Editing a minibinder against MoaE

The target is molybdenum cofactor biosynthesis protein MoaE from Methanogenium, possibly one domain of it.

Target sequence: MISIQKEDIDIGSLIQQSRDIDMGAQVVFVGTVRDDGIEAIEFEADRETAIADLRALAAEAMDKFGLISVDIIHRDGLLEKGETILVIIAGAAHREEGFDGCRFIIEEIKRYVPIWKKDITATGESHWHD

Starting binder: GEVIRVILTPEEFEDFVREELSPYSDLADFLIDLVEEMLDYGDSVILVGSDGLPDIEKIKVSVDEDDTITIEIFYN

Structure prediction before any mutation:
Amino acid sequence: MISIQKEDIDIGSLIQQSRDIDMGAQVVFVGTVRDDGIEAIEFEADRETAIADLRALAAEAMDKFGLISVDIIHRDGLLEKGETILVIIAGAAHREEGFDGCRFIIEEIKRYVPIWKKDITATGESHWHD
Amino acid sequence: GEVIRVILTPEEFEDFVREELSPYSDLADFLIDLVEEMLDYGDSVILVGSDGLPDIEKIKVSVDEDDTITIEIFYN
Repeated sequence: MISIQKEDIDIGSLIQQSRDIDMGAQVVFVGTVRDDGIEAIEFEADRETAIADLRALAAEAMDKFGLISVDIIHRDGLLEKGETILVIIAGAAHREEGFDGCRFIIEEIKRYVPIWKKDITATGESHWHD
Repeated sequence: GEVIRVILTPEEFEDFVREELSPYSDLADFLIDLVEEMLDYGDSVILVGSDGLPDIEKIKVSVDEDDTITIEIFYN
């Protein structure tokens, strides 16, 4: 499942739905809004472009690492500290393939997927960055 | 099922996983590399499944704002 959504992510349900009998492992990455002196982060994306890029990235990771499945769910809109931003589930026959795939996806999202963020501090100060 | 939960500095984490997971040295190496990545990215990773680890149900690893590492090992 590849999605950009405002709604919270039901991680337990995603793990269960993505499970396959041939998977020896699922590697699940969960990114959250950290408490680094900010109150919230606002995420913006061209959803259609970002989803297309995430689908291509998932397909590339599956081919490179022999993954059985990839789910990538990224939230957009205003997220407060402690909220889930991003969930990646890489299902594989073995944990090493799952981890390598997950790591590749995280690095490529940071470099190439057009999702912008704006940190919001307690004073309301902000500026956009990726 | 037994759960081991420990809170560690980055320096302590390597020694812990190498000792606790000594029968599974490739898993210990994997977790050490994972945490080094997590110091840059995200807060939690969950490894689910028995991939040659019949005693372990899942492992959760998180890194908080001060780089304190929490690891939870769920045994069958």

All structures and effects here are computed rather than measured, with each outcome drawn from a comparison of predicted interfaces.

1. What happens when I46V and L47D alter strand 2 of the starting binder? Result: the design is predicted to bind far worse, and no reliable pose emerges. In the starting design, Ile46 pairs backbones with target Val28 and rests against it, while Leu47 lies against target Arg95. Aspartate might seem a natural partner for arginine, but nonpolar bulk may matter more here.

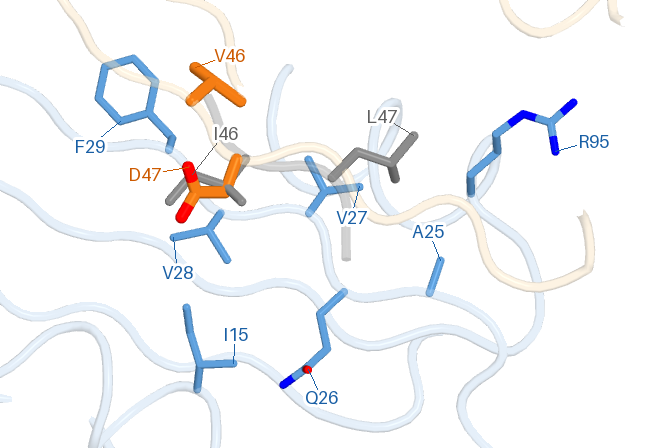
L47D and I46V laid onto the earlier pose near target Val28 and Arg95, with old side chains gray, new ones orange and target residues blue. Only one of the repeated predictions is pictured each time, with dashes for its possible hydrogen bonds; the discussion ignores those that don't recur across predictions.

2. How do the loop edits Y41F and D51Y fare? Result: they come out far behind in the prediction. Phe41 still touches target Phe29 and reaches Leu86 and Lys110, but lacks the hydroxyl for Tyr41's hydrogen bond to target Glu107. Tyr51 loses Asp51's backbone pairing with target Gly24. Either lost bond could contribute.

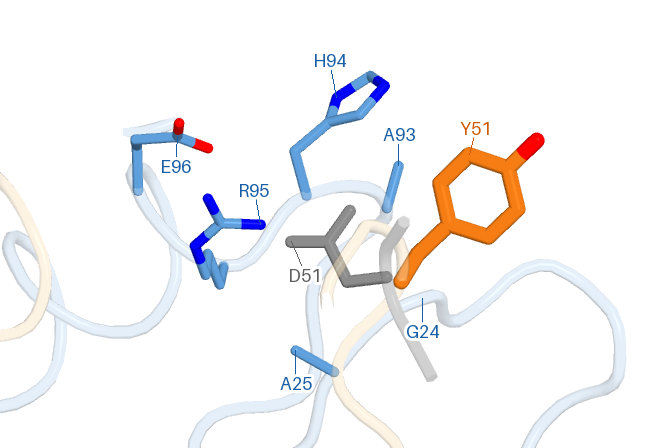
D51Y beside target Gly24 and Arg95.

3. What about L27K and F30I in helix 2, with L47H in strand 2? Result: the combination is computed to be highly unfavorable, with no dependable pose. All three original side chains lean on target Arg95, and Phe30 also covers target Glu96 and Phe99. A positive lysine, a smaller isoleucine and a polar histidine probably make a poorer cover for this patch.

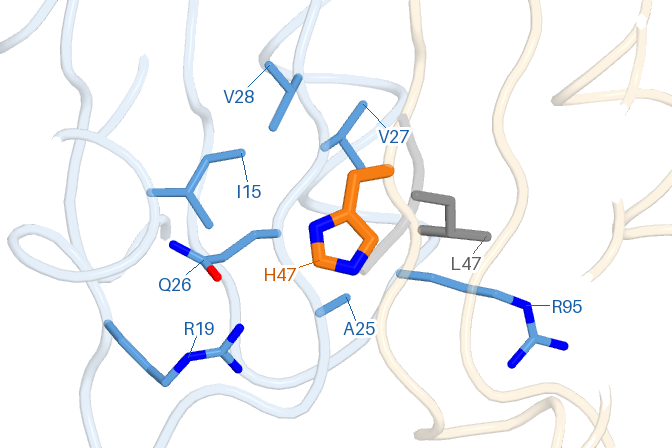
L47H near target Val27 and Arg95.

4. Do G42D in strand 2 and E65R in a loop help or hurt? Result: the design is inferior by the score. Asp42 gains a salt bridge to target Lys117, but Arg65 loses Glu65's hydrogen bond to the backbone of target Asp35. The binder shifts, and its Leu47 leaves target Arg95. A new charge pair does not guarantee a better interface.

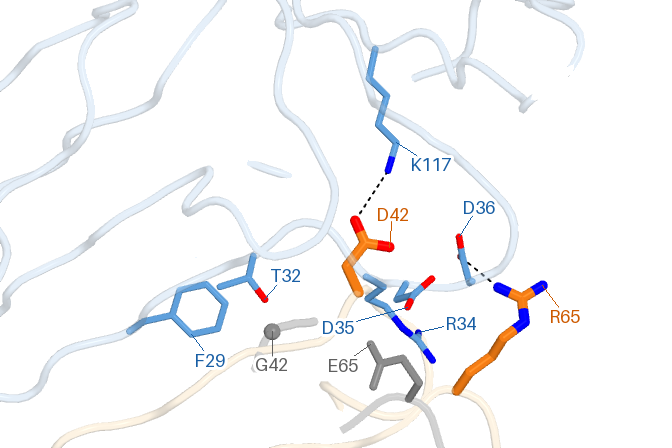
E65R and G42D near target Arg34, Asp35, Asp36 and Lys117.

5. What follows from E37L in helix 2, with S44V and I46A in strand 2? Result: the design is predicted to bind worse. The pose moves, and Leu37 meets target Ile106 and Glu107, whereas Glu37 lay against target Arg103. Positions 44 and 46 lose their backbone hydrogen bonds to target Val30 and Val28. The loosened strand pairing likely outweighs the new helix contacts.

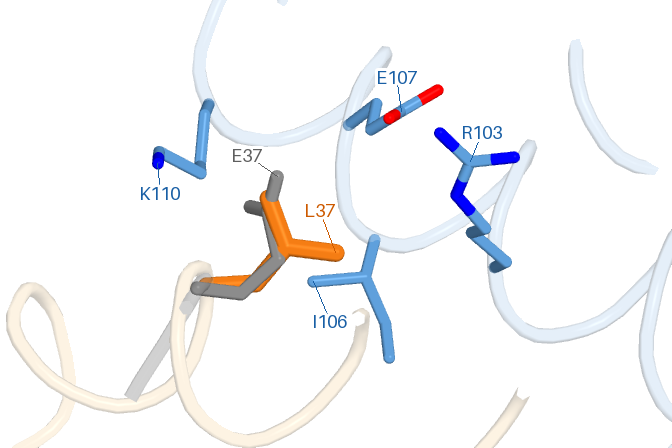
E37L near target Arg103, Ile106 and Glu107, with the old binder laid onto the new pose.

6. How does the binder respond to L34V in helix 2 and D43S in strand 2? Result: the pair is predicted to be deleterious. In a shifted pose, position 34 moves from target Phe99 to Phe29, and Ser43 lacks Asp43's hydrogen bond to the backbone of target Thr32. Binder Leu47 also leaves target Arg95. The shorter side chains may not hold the earlier fit.

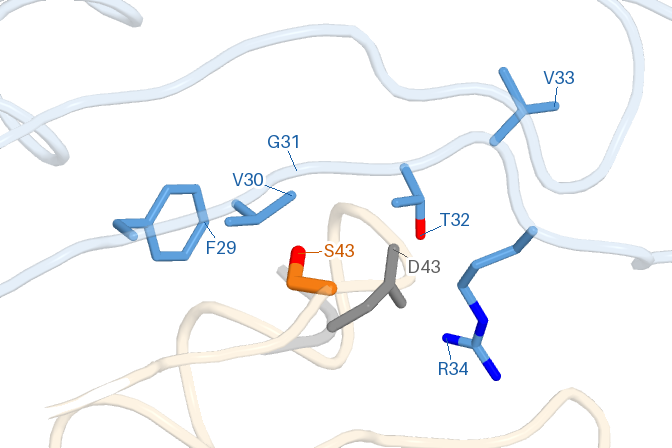
D43S beside target Gly31 and Thr32.

7. Where do E37S in helix 2 and G42E in strand 2 lead? Result: the design is predicted to bind better and becomes the running best, carrying both edits forward. The binder settles differently. Ser37 gives up Glu37's contact with target Arg103 and hydrogen-bonds through its backbone to target Lys110. Where Gly42 only grazed target Arg34, Glu42 pairs backbones with target Thr32, and binder Asp26 and Leu27 now reach target Phe99. The gain plausibly comes from longer strand pairing and a reseated helix.

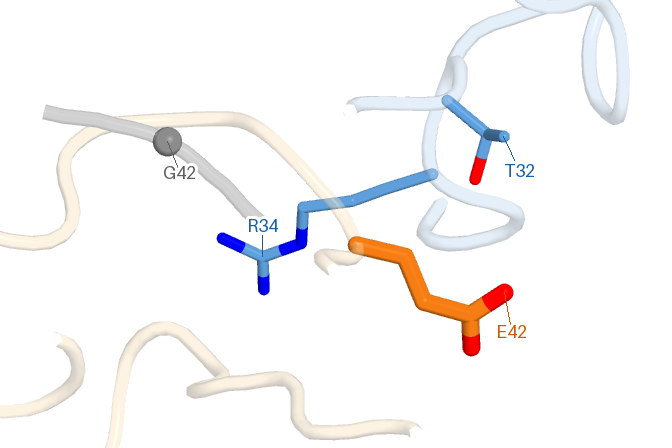
G42E near target Thr32 and Arg34, with the old binder laid onto the new pose.

8. What is the effect of L39G in a loop and E57D in strand 3? Result: the design comes out behind the running best in the prediction. Leu39 only brushes target Lys110, and Gly39 has no stable partner; neither does position 57, before or after. Binder Asp43 and Gly52 even gain contacts, so the interface does not explain the decline.

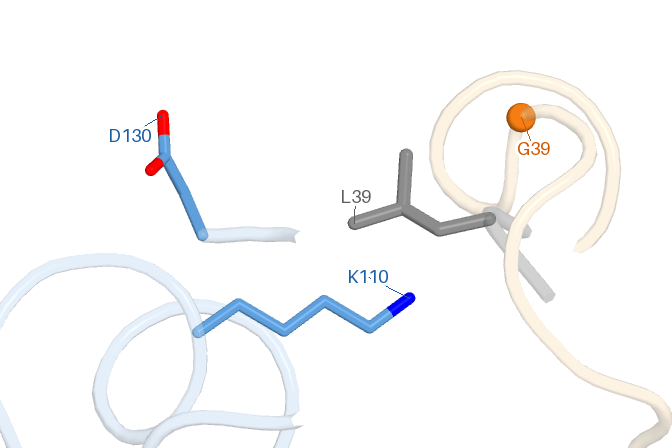
L39G near target Lys110 and Asp130.

9. What do the loop edits L39A, G52S and E65A bring? Result: together they are computed to be unfavorable. Ala39 hardly touches the target, Ser52 adds hydrogen bonds to target Arg95, and Ala65 newly meets target Asp36. However, binder Phe30 loses target Cys102 and Arg103, and binder Asp51 stops nestling against target Gly24. These losses may cost more than the loops gain.

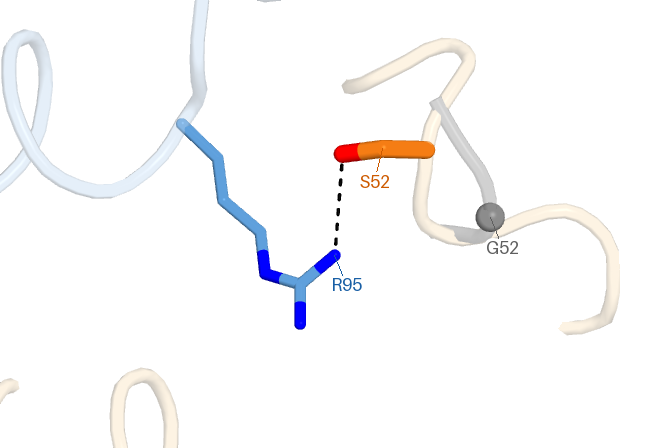
G52S beside target Arg95.

10. What if helix 2 takes L27G, D29N and L34D? Result: the design is predicted to bind much worse, and no trustworthy pose is found. In the running best, Leu27 and Leu34 sit against target Phe99 and Phe29 respectively, while Asp29 is marginal. Glycine offers no side chain and tends to weaken helices, and aspartate suits an aromatic surface poorly, so losing the leucines is the likely problem.

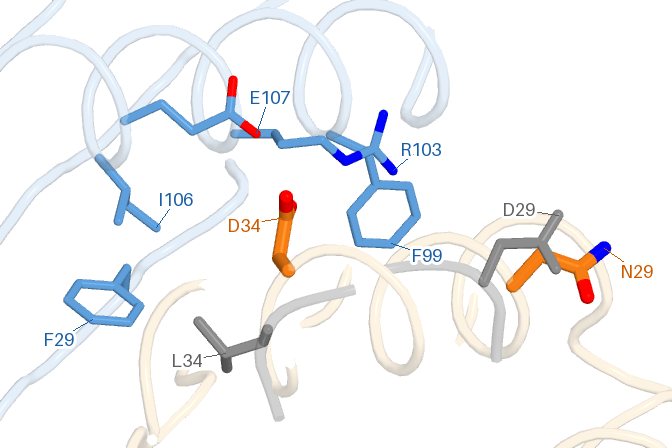
L34D and D29N laid onto the earlier pose near target Phe29, Phe99 and Arg103.

11. How do L34R in helix 2, L39Y in a loop and V48W in strand 2 compare? Result: the design is far inferior by the score. Arg34 of the binder leaves target Phe29 for Ile106, bringing its positive charge near target Lys110. Trp48 still touches target Ile15 but loses Val48's backbone pairing with target Gln26. Repulsion and crowding probably outweigh Tyr39's new backbone bond to target Arg34.

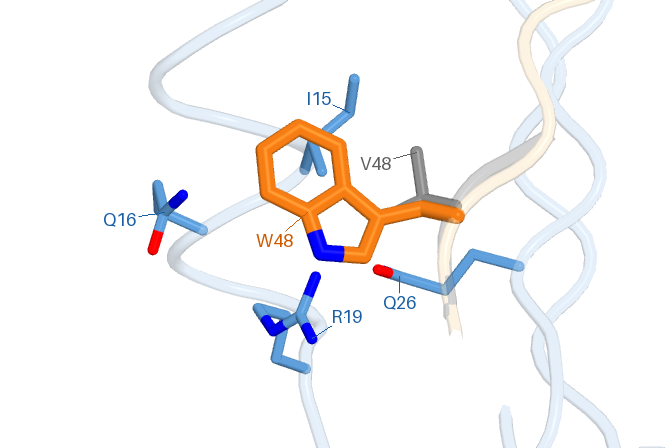
V48W near target Ile15 and Gln26.

12. What comes of the loop edits M38D, L39G and E65S? Result: the design comes out ahead in the prediction, and all three edits join the running best. Met38 only skimmed target Lys110, whereas Asp38 lies against it and forms a salt bridge. Gly39 bonds through its backbone to target Arg34, and position 65 still has no steady partner. L39G also appears in the unfavorable design 8, so its value may depend on context, with a flexible glycine perhaps helping Asp38 reach the lysine.

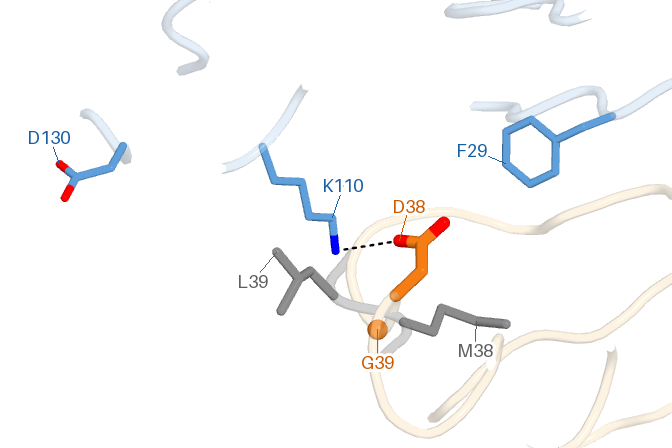
M38D and L39G near target Phe29 and Lys110.

13. How does the design fare with F30M in helix 2 and G52N in a loop? Result: the pair is predicted to be strongly deleterious. Phe30 spans target Phe99, Cys102 and Arg103, while Met30 keeps Phe99 but turns toward Arg95 and Glu96. Binder Asp33, Leu34 and Ser37 lose contacts too, and position 52 stays marginal. The rigid ring seems to seat the helix better than a flexible chain.

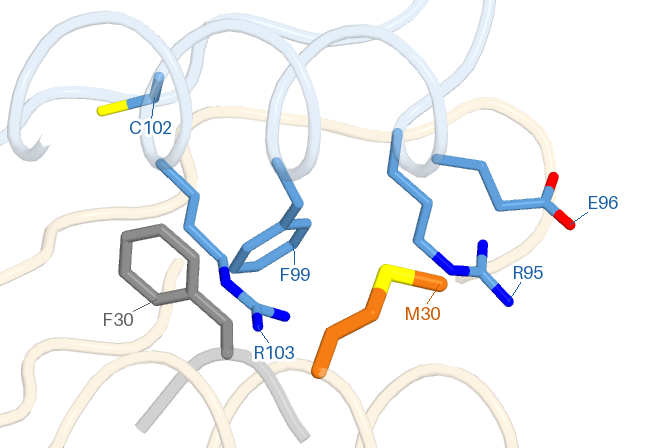
F30M among target Arg95, Glu96, Phe99, Cys102 and Arg103.

14. What about P23F in a loop, S37P in helix 2 and S62F in strand 3? Result: the design falls far behind in the prediction. Both phenylalanines remain at the fringe, like the residues they replace. Pro37 loses Ser37's backbone bond to target Lys110, and binder Leu47 and Asp51 lose contacts with target Arg95. Proline may distort the helix, though its effect is not isolated.

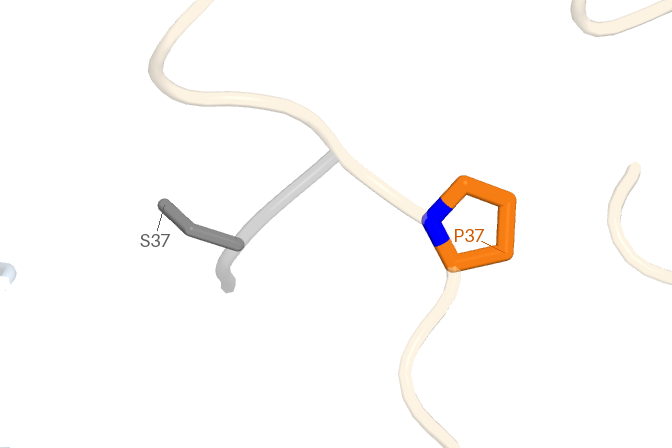
S37P with the old binder laid onto the new pose and no target residue near enough to draw.

15. Do D26E in helix 2 and Y41G in a loop help or hurt? Result: the design is predicted to bind worse. Glu26 preserves Asp26's salt bridge to target Arg95, but the longer chain approaches the like-charged target Glu96. Gly41 gives up Tyr41's contacts with target Gly31, Phe43 and Ile85. Both repulsion and the vacated space could count against it.

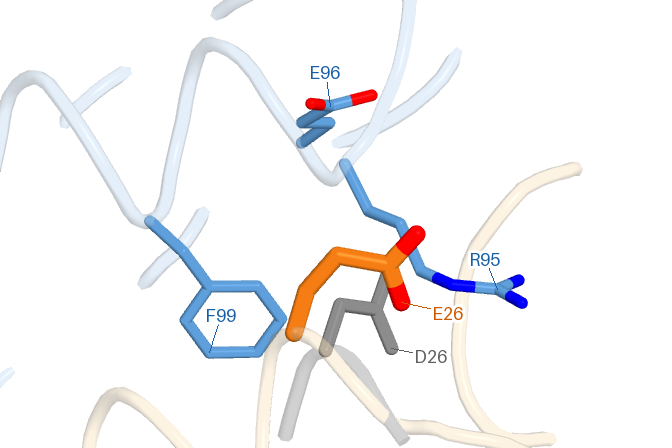
D26E near target Arg95, Glu96 and Phe99.

16. What happens with S50Q and D51T in the loop after strand 2? Result: they are computed to be very unfavorable. Gln50 keeps Ser50's backbone pairing with target Gly24. Thr51 has a backbone bond to target Arg95, but loses Asp51's salt bridge to it and the pairing with target Gly24. Binder Leu47 also leaves that arginine, suggesting that the aspartate helps organize this end of the interface.

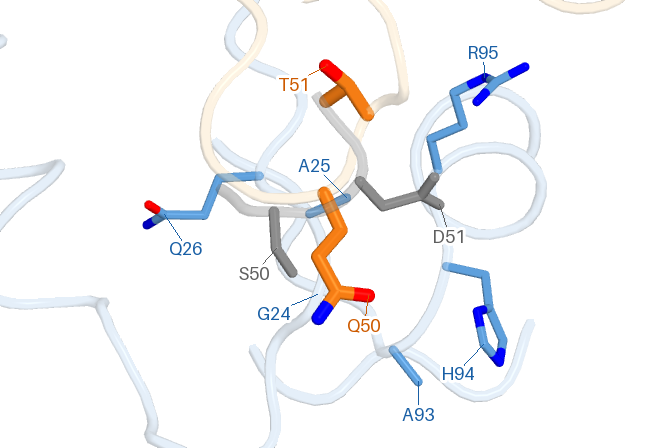
D51T and S50Q near target Gly24 and Arg95.

17. Where do E42Y and V48L in strand 2, with G52S in a loop, lead? Result: the design is inferior by the score. Tyr42 finds target Phe29, Gly31 and Ile85, and Ser52 bonds to target Arg95. Yet positions 42 and 48 lose their backbone pairing with target Thr32 and Gln26, and binder Asp38 and Asp40 lose salt bridges to target Lys110 and Lys117. The added contacts apparently cannot compensate.

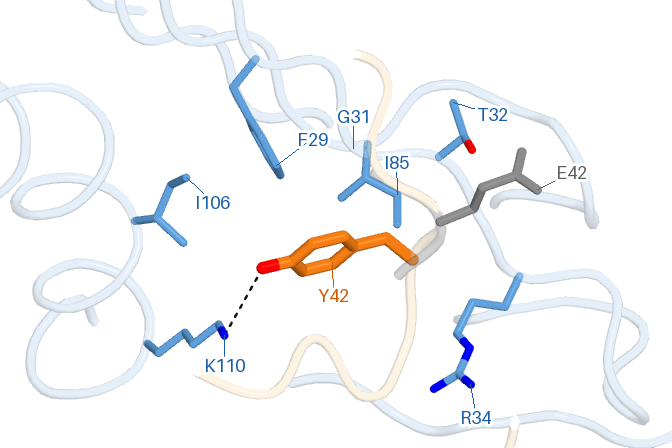
E42Y near target Phe29, Gly31, Thr32 and Ile85.

18. What is the effect of D26M in helix 2 and E42T in strand 2? Result: the design is predicted to bind far worse. Thr42 retains Glu42's backbone bonds to target Thr32. Met26 touches target Glu96 and Phe99 but, being uncharged, forfeits the salt bridge to target Arg95. That is the clearest loss, although binder Asp40 also stops resting on target Lys117.

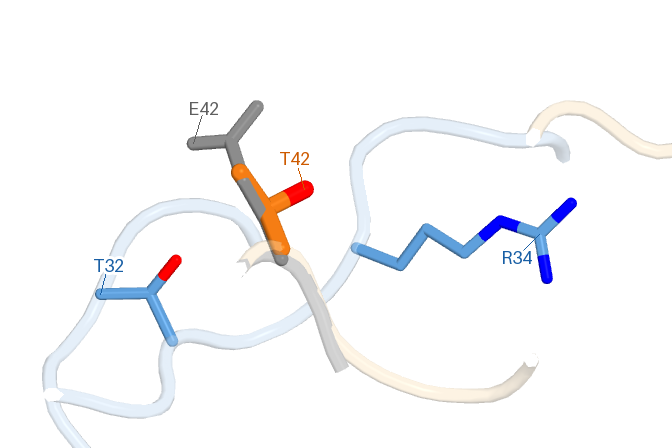
E42T beside target Thr32 and Arg34.

19. How do E42A and D43E in strand 2, with D51S in a loop, turn out? Result: the combination is predicted to be strongly deleterious. Ala42 keeps the backbone bonds to target Thr32, and Glu43 stays against target Phe29. Ser51 still pairs with target Gly24 but loses Asp51's hold on target Arg95, as does binder Leu47. Together with design 16, this points to a need for the charge at position 51.

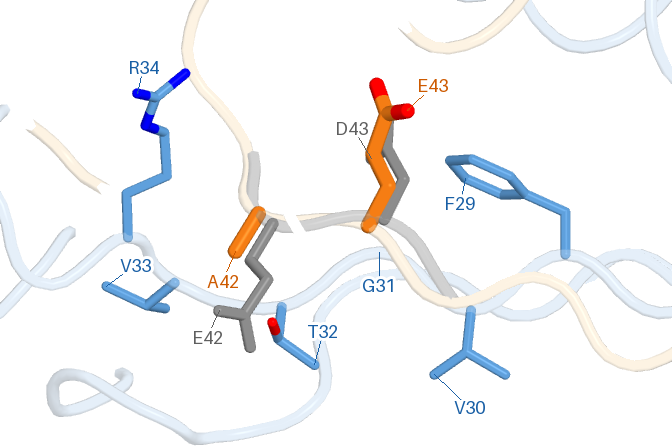
E42A and D43E near target Phe29, Thr32 and Arg34.

The best design overall is design 12, which carries E37S, M38D, L39G, G42E and E65S. It has a confidently modelled interface and is predicted to bind far better than the start.

Final binder: GEVIRVILTPEEFEDFVREELSPYSDLADFLIDLVESDGDYEDSVILVGSDGLPDIEKIKVSVDSDDTITIEIFYN

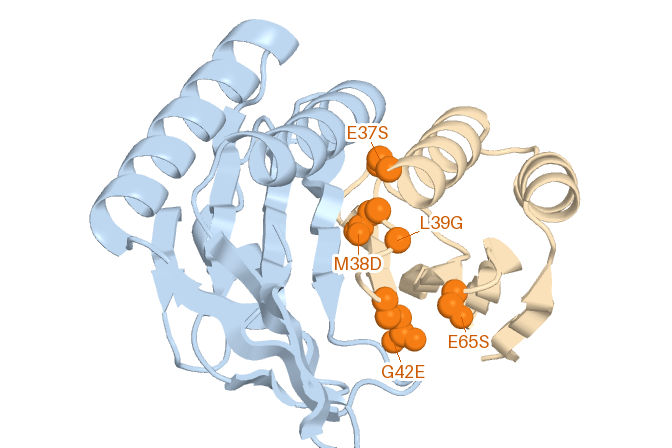
The whole final complex, with the target pale blue, the binder pale orange and side chains that differ from the start as orange spheres.

Because every design combines edits, lessons about single positions are inferences. The predictions favor a binder that lays a strand along the target's own: binder positions 42, 44, 46 and 48 pair backbones with target Thr32, Val30, Val28 and Gln26, and positions 50 and 51 with target Gly24. Binder Ser44, Ile46 and a compact Val48 suit this arrangement.

They also favor nonpolar cover, with binder Leu27, Phe30 and Leu47 around target Phe99, binder Leu34 on target Phe29, and binder Tyr41 against target Phe43 and Ile85. Around these, short acidic side chains meet the target's positive charges: binder Asp26 and Asp51 with Arg95, Asp33 with Arg103, Asp38 with Lys110, and Asp40 with Lys117. A small Ser37 and a flexible Gly39 accompany the best pose.

The predictions disfavor shrinking or charging the binder's nonpolar anchors, removing its aspartates beside target Arg95, placing like charges near target Lys110 or Glu96, and trading backbone pairing for extra side-chain bulk.